# Substitutions in an antibody Fv directed at a bromodomain

The target was a chordate bromodomain-containing protein, represented by this sequence: EQTPLQEALNQLIRQLQRKDPSAFFSFPVTDLVAPGYSSIIKRPMDFSTMKDKVKKECYKSLDELMVDFKIMCENAMIYNKPDTIYHKAARKLLHSGMKILSQVCIE

The site combined loops bearing exposed hydrophobic side chains with a neighboring helix rich in lysine and arginine.

The starting Fv had these sequences: VH: QVQLVQSGAEVKKPGASVKVSCKASGYTFLRYLIHWVRQAPGQGLEWMGRIFPYIAHTKYAPRLQDRVTMTRDTSTSTVYMELSSLRSEDTAVYYCARQLDGPDAYWGQGTTVTVSS VL: DVVMTQSPLSLPVTLGQPASISCKSSQSLEDEFGYNELNWFQQRPGQSPRRLIYEASKRASGVPDRFSGSGSGTDFTLKISRVEAEDVGVYYCMQSFTVPYTFGQGTRLEIK

A model of the two together, with the target as the first chain:
């Protein structure tokens, strides 16, 4: 039913999401939740969007997923001030997730 | 000003359920986690769980997982904690708290729940 | 679950003198960036707890500078440089490194 790449990418997203125990990155951030978000963040990203992109075969490689993962974390660090729980969560997620991604043989 | 206002004291019989409310104001309700912590008489603090109001995502302490349910009502900016199958050991003050693990933690005033036969 | 152990459990202190409370965890609370997920709360008689310290050593807004936190890994300390009458209450450490979050037993600070 799924291609080998789709299966591998979905499993990687599952591993990355385990590093987001508060589910801060599970769904899109909207202006309702974060005032002024869309005027600051031009390329929003979240795990649900990444999963949908895997389903639609929008990723041709691990590197493309890695780019979206980085964008997701960096958006939170741009929008949220450094001493906030969201900025810290994004920084930790980025660091932990890049370690996971660097250990994967799929390229 | 950030404020968490909880519902009033409850007296319950063993085996019943209790539902405590926590109404938030002064901030973007959906954006921040709400935790529940309880304190039995003369005892310390016990973390019960938390809810992320935006998507109603919950995490419960394993000891309570089978008896606790946390929900929210976005239209009233209110979270609820329901504890079922009450026992005398559940007699405690129940607190809601915003972002317990961050620099700006705010606590409700507490709700006393007494379970007695 | 991470076990948090405080000592002493009772701490009588003379006004104006320093106080020190120890908190030990059953595992390291230090993340890969060197931040320690250790928090200190104060509960005055009849009141809700309030935050004093987060990340082991950072004072929350509105907390007097006579309160300070230190330590890393498994060993943490809360210090009050000069105890005032309003400092009476119970002090709790809490780890936020992993769920379930767990608290120490509490340290009752009293004026003798």
């Amino acid at each position: 039913e799924q291609t080998p790449l789709q299966e591998a990418l979905n499993q990687l997203i599952r591993q990355l999401q385990r590093k987001d125990p508060s589910a801060f990155f599970s769904f899109p951030v909207t202006d309702l939740v974060a005032p002024g978000y869309s005027s600051i963040i031009k390329r929003p990203m979240d795990f649900s969007t990444m999963k949908d992109k895997v389903k639609k075969e929008c990723y041709k490689s691990l590197d493309e997923l890695m780019v979206d993962f980085k964008i997701m974390c960096e958006n939170a660090m741009i929008y949220n001030k450094p001493d906030t729980i969201y900025h810290k969560a994004a920084r930790k997620l980025l660091h932990s997730g890049m370690k996971i991604l660097s250990q994967v043989c799929i390229e | 000003q950030v404020q968490l206002v909880q519902s009033g004291a409850e007296v319950k019989k063993p085996g019943a359920s209790v539902k405590v409310s926590c109404k938030a104001s002064g901030y973007t309700f959906l954006r921040y986690l709400i935790h529940w912590v309880r304190q039995a008489p003369g005892q310390g603090l016990e973390w019960m769980g938390r809810i992320f109001p935006y998507i109603a995502h919950t995490k419960y302490a394993p000891r309570l997982q089978d008896r606790v349910t946390m929900t929210r009502d976005t239209s009233t900016s209110t979270v609820y904690m329901e504890l079922s199958s009450l026992r005398s050991e559940d007699t405690a003050v129940y607190y809601c708290a915003r972002q317990l693990d961050g620099p700006d933690a705010y606590w409700g005033q507490g709700t006393t729940v007494t379970v007695s036969s | 679950d991470v076990v948090m152990t405080q000592s002493p459990l009772s701490l009588p202190v003379t006004l104006g003198q320093p106080a020190s409370i120890s908190c030990k965890s059953s595992q390291s609370l230090e993340d890969e960036f060197g931040y320690n997920e250790l928090n200190w709360f104060q509960q005055r008689p009849g009141q809700s707890p309030r935050r004093l310290i987060y990340e082991a050593s950072k004072r929350a807004s509105g907390v007097p500078d006579r309160f300070s936190g230190s330590g890393s890994g498994t060993d943490f300390t809360l210090k009050i440089s000069r105890v005032e009458a309003e400092d009476v209450g119970v002090y709790y450490c809490m780890q936020s490194f992993t769920v379930p979050y767990t608290f120490g037993q509490g340290t009752r600070l009293e004026i003798k």

All structures and binding effects described here were computed, and none was measured. Numbering runs sequentially along each chain. Binder residues carry the label VH or VL, and unlabelled residues belong to the target. Each variant was built on and compared with the working design, the best obtained up to that point.

## 1. VH Arg50 and VL Tyr54

With tyrosine in place of VH Arg50 and glutamate in place of VL Tyr54, the modelled interface deteriorated sharply. The arginine had hydrogen-bonded to the backbone of target Pro21, and the original tyrosine to Asp83. The variant could not be placed reliably on the target. Repulsion between glutamate and Asp83 was one possible cause, and the starting design was retained.

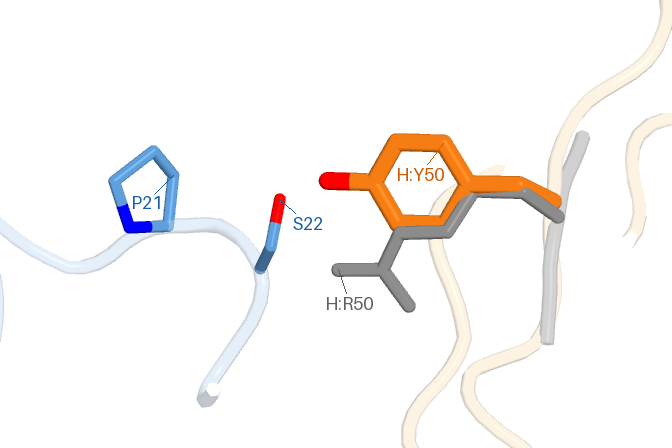
Tyrosine in place of VH Arg50 near target Pro21 and Ser22, with the old side chain gray, the new one orange and target residues blue. Only one of the repeated predictions is pictured each time, with dashes for its possible hydrogen bonds; a bond that most other predictions lack is treated as absent in the text.

## 2. VL Tyr54 and VL Lys58

Lysine in place of VL Tyr54, together with tyrosine in place of VL Lys58, was strongly disfavored by the calculation. Both original residues had engaged target Asp83, through a hydrogen bond and a salt bridge respectively. No dependable binding arrangement emerged, suggesting that the positions of these groups mattered as well as their chemistry.

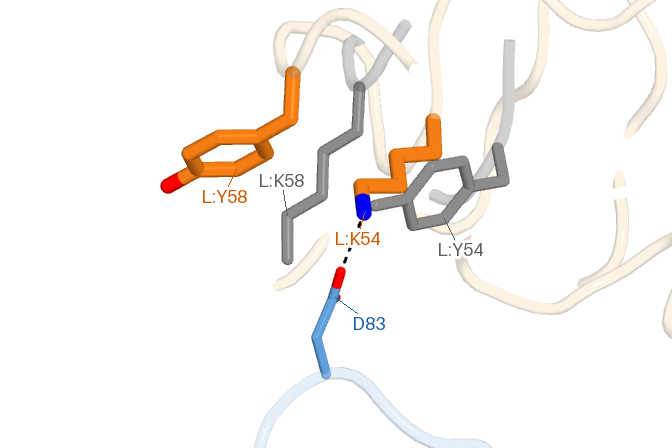
Lysine in place of VL Tyr54 and tyrosine in place of VL Lys58, with target Asp83.

## 3. VH Leu100 and VL Tyr35

The modelled interaction got stronger with proline in place of VH Leu100 and glutamate in place of VL Tyr35. The tyrosine had rested against target Arg91, whereas glutamate formed a salt bridge with it, complementing the basic helix. The leucine had made no persistent contact, and proline only grazed Ile85.

The adjacent VH Asp101, however, gained packing against Thr84 and a hydrogen bond to the Ile85 backbone, perhaps because proline restrained CDR-H3. VL Lys58 also came near the like-charged Lys88. The two substitutions could not be credited separately, and both entered the working design.

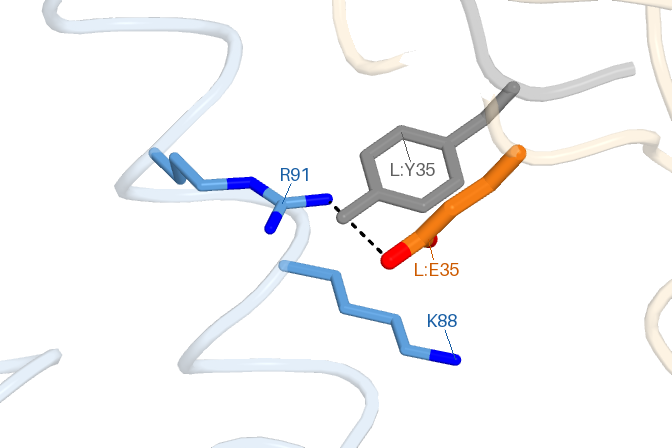
Glutamate in place of VL Tyr35, with target Lys88 and Arg91.

## 4. VH Phe52 and VL Phe33

Valine in place of VH Phe52, combined with aspartate in place of VL Phe33, was predicted to be very harmful. The VH ring had lain against target Ala23 and Phe24, and the VL ring against Arg91, Lys92 and His95. The variant had no reliable placement, plausibly because smaller side chains removed packing from two parts of the site at once.

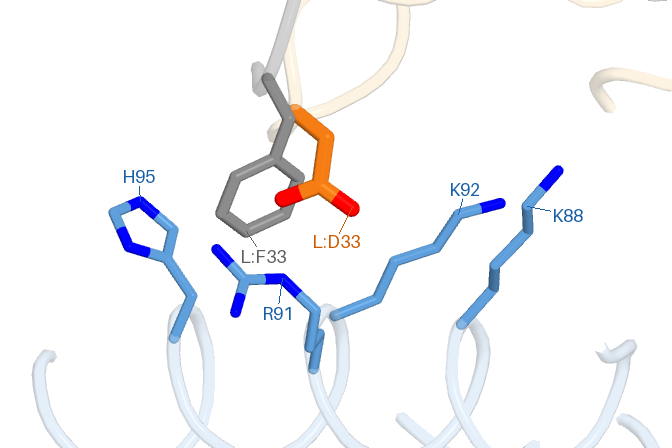
Aspartate in place of VL Phe33, with target Lys88, Arg91, Lys92 and His95.

## 5. VH Leu33 and VH Asp104

The calculation favored proline in place of VH Leu33 with glutamate in place of VH Asp104. Proline contacted target Phe24 as leucine had, and neither acidic residue touched the target consistently. The contacts therefore did not explain the gain, although an effect on loop shape was possible. Both substitutions were carried forward.

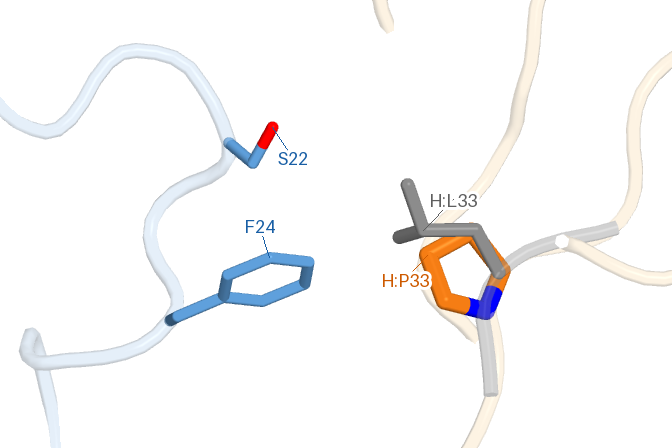
Proline in place of VH Leu33, with target Ser22 and Phe24.

## 6. VH Gln99 and VL Tyr54

Tyrosine in place of VH Gln99 and arginine in place of VL Tyr54 weakened the modelled interaction. Arginine formed a salt bridge with target Asp83, replacing a hydrogen bond and packing, but the new VH tyrosine lost the glutamine's contact with Ile85. Although VH Tyr32 settled against Ile85, VH Asp101 lost its packing against Thr84, and VH Gly102 its backbone hydrogen bond with Asp83. Disturbance of CDR-H3 may have outweighed the new charge pair.

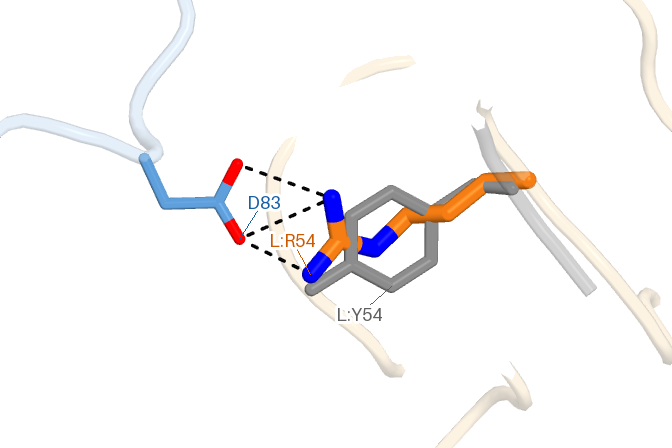
Arginine in place of VL Tyr54, with target Asp83.

## 7. VH Thr28 and VH His57

Asparagine in place of VH Thr28, with phenylalanine in place of VH His57, was predicted to be harmless but offered no gain. Asparagine exchanged packing against target Val33 for hydrogen bonds to the backbone of Leu32 and Val33. Phenylalanine preserved the histidine's contacts with Ser22 and Ala23, while VH Gly102 lost its bond to Asp83. These changes may have balanced, and the pair was not adopted.

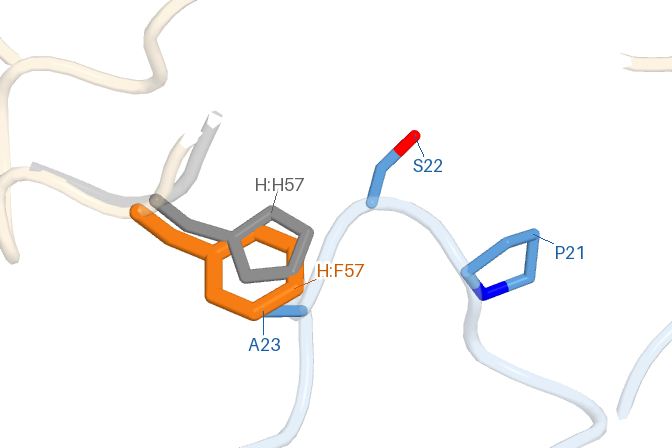
Phenylalanine in place of VH His57, with target Pro21, Ser22 and Ala23.

## 8. VH Arg31 and VH Phe52

The modelled interface deteriorated greatly with histidine in place of VH Arg31 and proline in place of VH Phe52. Arginine had hydrogen-bonded to target Asn80 and met Tyr86 through packing and a backbone hydrogen bond, while phenylalanine had contacted Phe24. No trustworthy complex was obtained. Histidine's shorter reach and proline's restriction of the CDR-H2 backbone were both plausible causes.

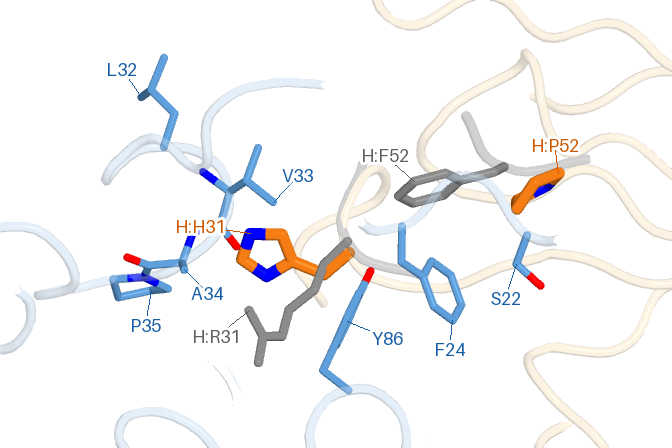
Histidine in place of VH Arg31 and proline in place of VH Phe52, laid onto the earlier design's pose near target Phe24, Val33 and Tyr86.

## 9. VH Leu30 and VH Tyr32

Lysine in place of VH Leu30 and phenylalanine in place of VH Tyr32 left the modelled interaction essentially unchanged. Lysine kept little of the leucine's hydrophobic contact with target Val33, whereas phenylalanine packed against Ile85, which tyrosine had only brushed. One nonpolar contact may have compensated for the other, and the working design stayed as it was.

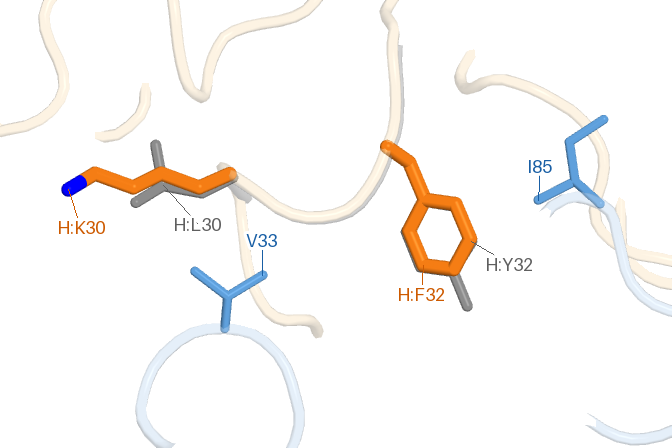
Lysine in place of VH Leu30 and phenylalanine in place of VH Tyr32, with target Val33 and Ile85.

## 10. VH Tyr32 and VL Phe33

The calculation strongly disfavored arginine in place of VH Tyr32 with tyrosine in place of VL Phe33. Arginine traded a marginal contact with target Ile85 for one with Tyr86. The VL tyrosine retained the ring's packing and added a hydrogen bond to the Arg91 backbone, and VH Arg31 gained contact with Val33. These contacts did not account for the loss, though a charge beside hydrophobic residues may have been costly.

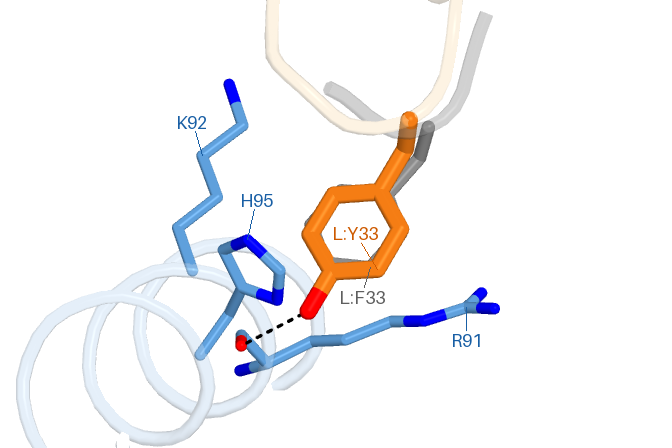
Tyrosine in place of VL Phe33, with target Arg91, Lys92 and His95.

## 11. VH Arg31 and VH Tyr54

With glutamate in place of VH Arg31 and leucine in place of VH Tyr54, the modelled interaction got much weaker. Glutamate maintained the contacts with target Tyr86 but lost the hydrogen bond to Asn80. Leucine reproduced neither the tyrosine's hydrogen bond to the Pro28 backbone nor its packing against Val33. The shorter replacements probably could not reach these partners.

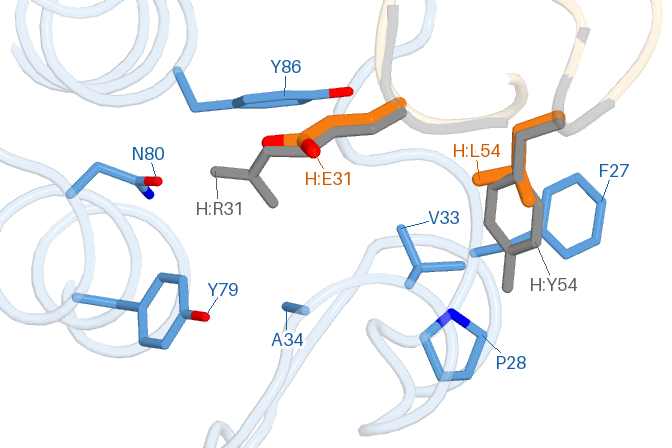
Glutamate in place of VH Arg31 and leucine in place of VH Tyr54, with target Pro28, Val33, Asn80 and Tyr86.

## 12. VH Tyr32 and VL Glu32

Valine in place of VH Tyr32, paired with glutamine in place of VL Glu32, was neutral in the calculation. Like their predecessors, valine lightly touched target Ile85 and glutamine lay against His95, suggesting that neither the ring nor the charge was essential. VH Arg31 gained contact with Val33, VH Phe52 with Tyr86, and VL Lys58 no longer sat near Lys88. Neither substitution was kept.

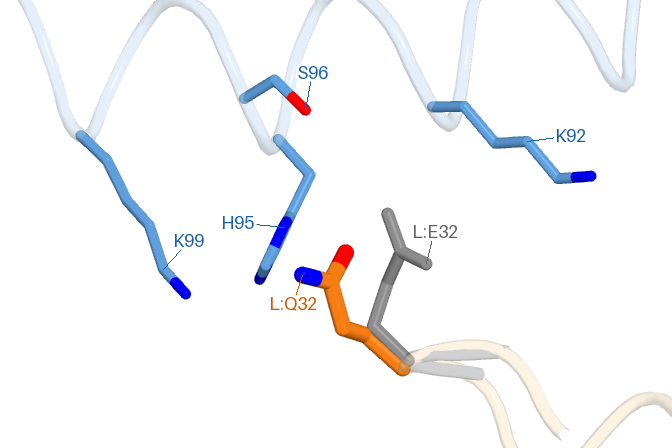
Glutamine in place of VL Glu32, with target Lys92, His95, Ser96 and Lys99.

## 13. VH Pro33 and VH Ile55

Glycine in place of VH Pro33, together with leucine in place of VH Ile55, was predicted to be highly harmful. Leucine still packed against target Phe27, but glycine lost the proline's contact with Phe24. An unfilled space or a looser CDR-H1 seemed the likelier explanation, although the leucine's different branching could also have contributed.

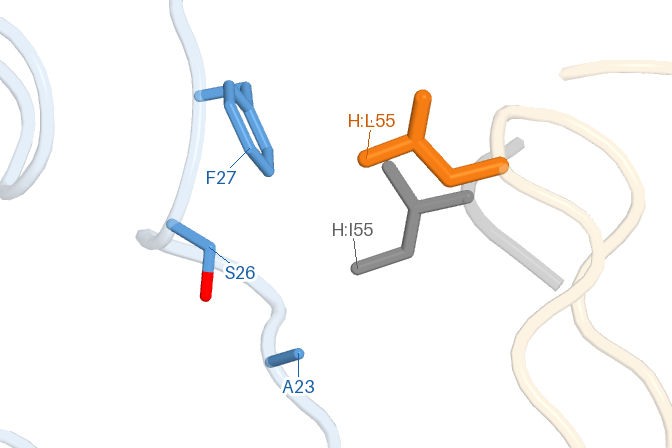
Leucine in place of VH Ile55, with target Ala23, Ser26 and Phe27.

## 14. VH Tyr32 and VL Tyr101

The modelled interface improved with phenylalanine in place of VH Tyr32 and tryptophan in place of VL Tyr101. Where tyrosine had only skimmed target Ile85, the less polar phenylalanine packed against both Ile85 and Tyr86. VH Arg50 also gained a hydrogen bond to the Ser22 backbone.

Neither residue at VL position 101 contacted the target steadily. However, the same phenylalanine had brought no net gain in variant 9, so an indirect contribution from tryptophan remained possible. Both substitutions joined the working design.

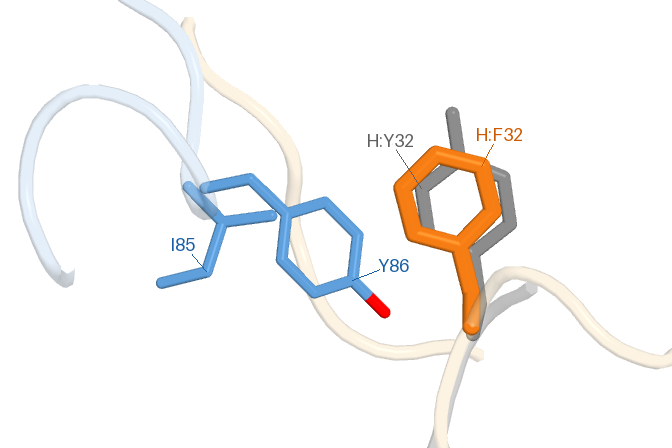
Phenylalanine in place of VH Tyr32, with target Ile85 and Tyr86.

## 15. VH Tyr54 and VH Ile55

Phenylalanine in place of VH Tyr54, with proline in place of VH Ile55, was disfavored by the calculation. The new residues still contacted target Val33 and Phe27 respectively, but the hydrogen bond to the Pro28 backbone disappeared along with the hydroxyl group. VH Thr28, VH Pro33 and VH Phe52 also lost packing against Val33, Phe24 and Ala23 respectively, which suggested a wider shift of the loops.

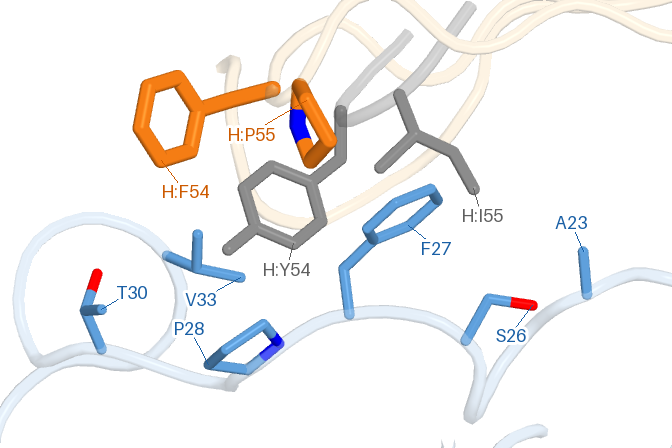
Phenylalanine in place of VH Tyr54 and proline in place of VH Ile55, with target Phe27, Pro28 and Val33.

## 16. VL Asp31 and VL Phe33

The modelled interaction held steady with serine in place of VL Asp31 and leucine in place of VL Phe33. Serine gave up the salt bridge and most of the contact with target Lys92, while VL Glu32 gained a possibly compensating salt bridge with Lys99. Leucine covered Arg91, Lys92 and His95 as phenylalanine had, so this packing apparently did not require an aromatic ring. The pair was not carried forward.

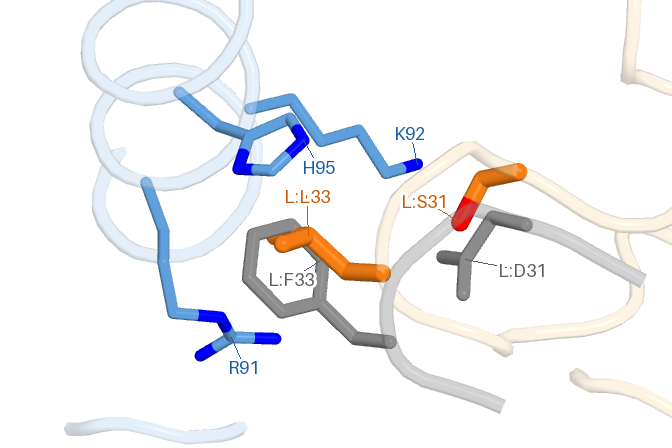
Serine in place of VL Asp31 and leucine in place of VL Phe33, with target Arg91, Lys92 and His95.

## 17. VH Leu30 and VL Glu55

Tyrosine in place of VH Leu30 and histidine in place of VL Glu55 made the modelled interaction far weaker. Tyrosine scarcely touched target Val33, against which leucine had packed. Histidine removed a like-charge approach to Asp83 and contacted both Asp83 and Lys88, but replaced the salt bridge to Lys88 with a hydrogen bond. VL Glu37 gained a salt bridge to that lysine, while VH Arg50 lost its bond to Ser22. These mixed changes did not clearly explain so large a decline.

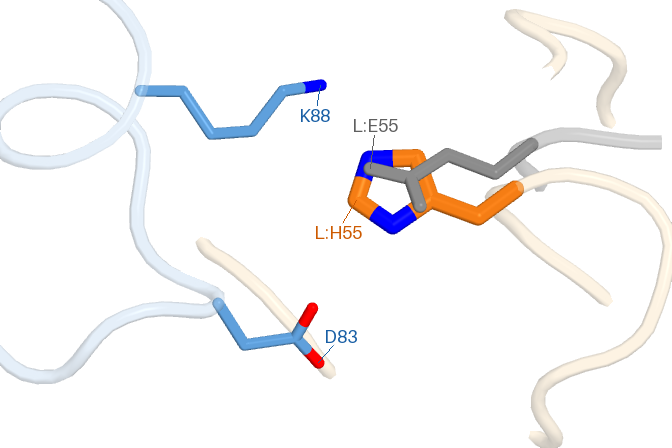
Histidine in place of VL Glu55, with target Asp83 and Lys88.

## 18. VH Phe32 and VH Pro33

Tyrosine in place of VH Phe32 and leucine in place of VH Pro33, a return to the starting residues, were predicted to be harmful together. Leucine still contacted target Phe24, but tyrosine lost the packing against Ile85 and only grazed Tyr86. The bond from VH Arg50 to Ser22 also disappeared. This supported keeping the phenylalanine and proline as a pair, without separating their effects.

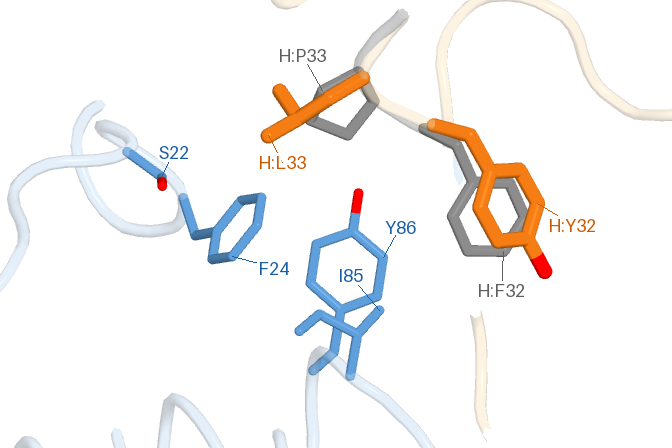
Tyrosine in place of VH Phe32 and leucine in place of VH Pro33, with target Ser22, Phe24, Ile85 and Tyr86.

## The final design and the preferences of the site

Variant 14 was the best design overall, with a confidently predicted interface, and the calculation favored it greatly over the start. It carried VH Phe32, VH Pro33, VH Pro100, VH Glu104, VL Glu35 and VL Trp101.

Its sequences were: VH: QVQLVQSGAEVKKPGASVKVSCKASGYTFLRFPIHWVRQAPGQGLEWMGRIFPYIAHTKYAPRLQDRVTMTRDTSTSTVYMELSSLRSEDTAVYYCARQPDGPEAYWGQGTTVTVSS VL: DVVMTQSPLSLPVTLGQPASISCKSSQSLEDEFGENELNWFQQRPGQSPRRLIYEASKRASGVPDRFSGSGSGTDFTLKISRVEAEDVGVYYCMQSFTVPWTFGQGTRLEIK

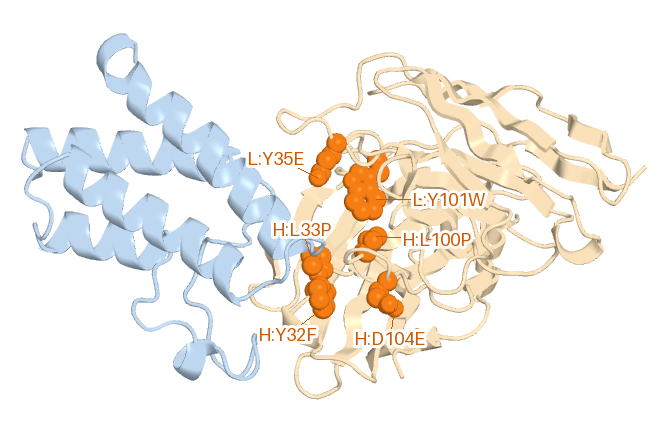
The final complex, with the target pale blue, the binder pale orange and side chains that differ from the start as orange spheres.

The predictions favored nonpolar VH side chains against the target's hydrophobic residues: VH Phe32 at Ile85 and Tyr86, VH Pro33 and VH Phe52 at Phe24, VH Ile55 at Phe27 and VH Leu30 at Val33. Around these, they favored long hydrogen-bond donors at VH Arg31, VH Arg50 and VH Tyr54, and a CDR-H3 lying along target Asp83 to Ile85.

In VL, the predictions favored acidic side chains facing target Lys88, Arg91 and Lys92, including VL Glu35 and VL Glu55, with phenylalanine or leucine at VL position 33. Target Asp83 was best served by VL Tyr54 and VL Lys58.

Disfavored variants included those that shrank the side chains meeting Phe24, removed the VH hydrogen-bond donors, put arginine at VH position 32 or altered the partners of Asp83. Because substitutions were made in pairs, these preferences for individual positions remained inferences.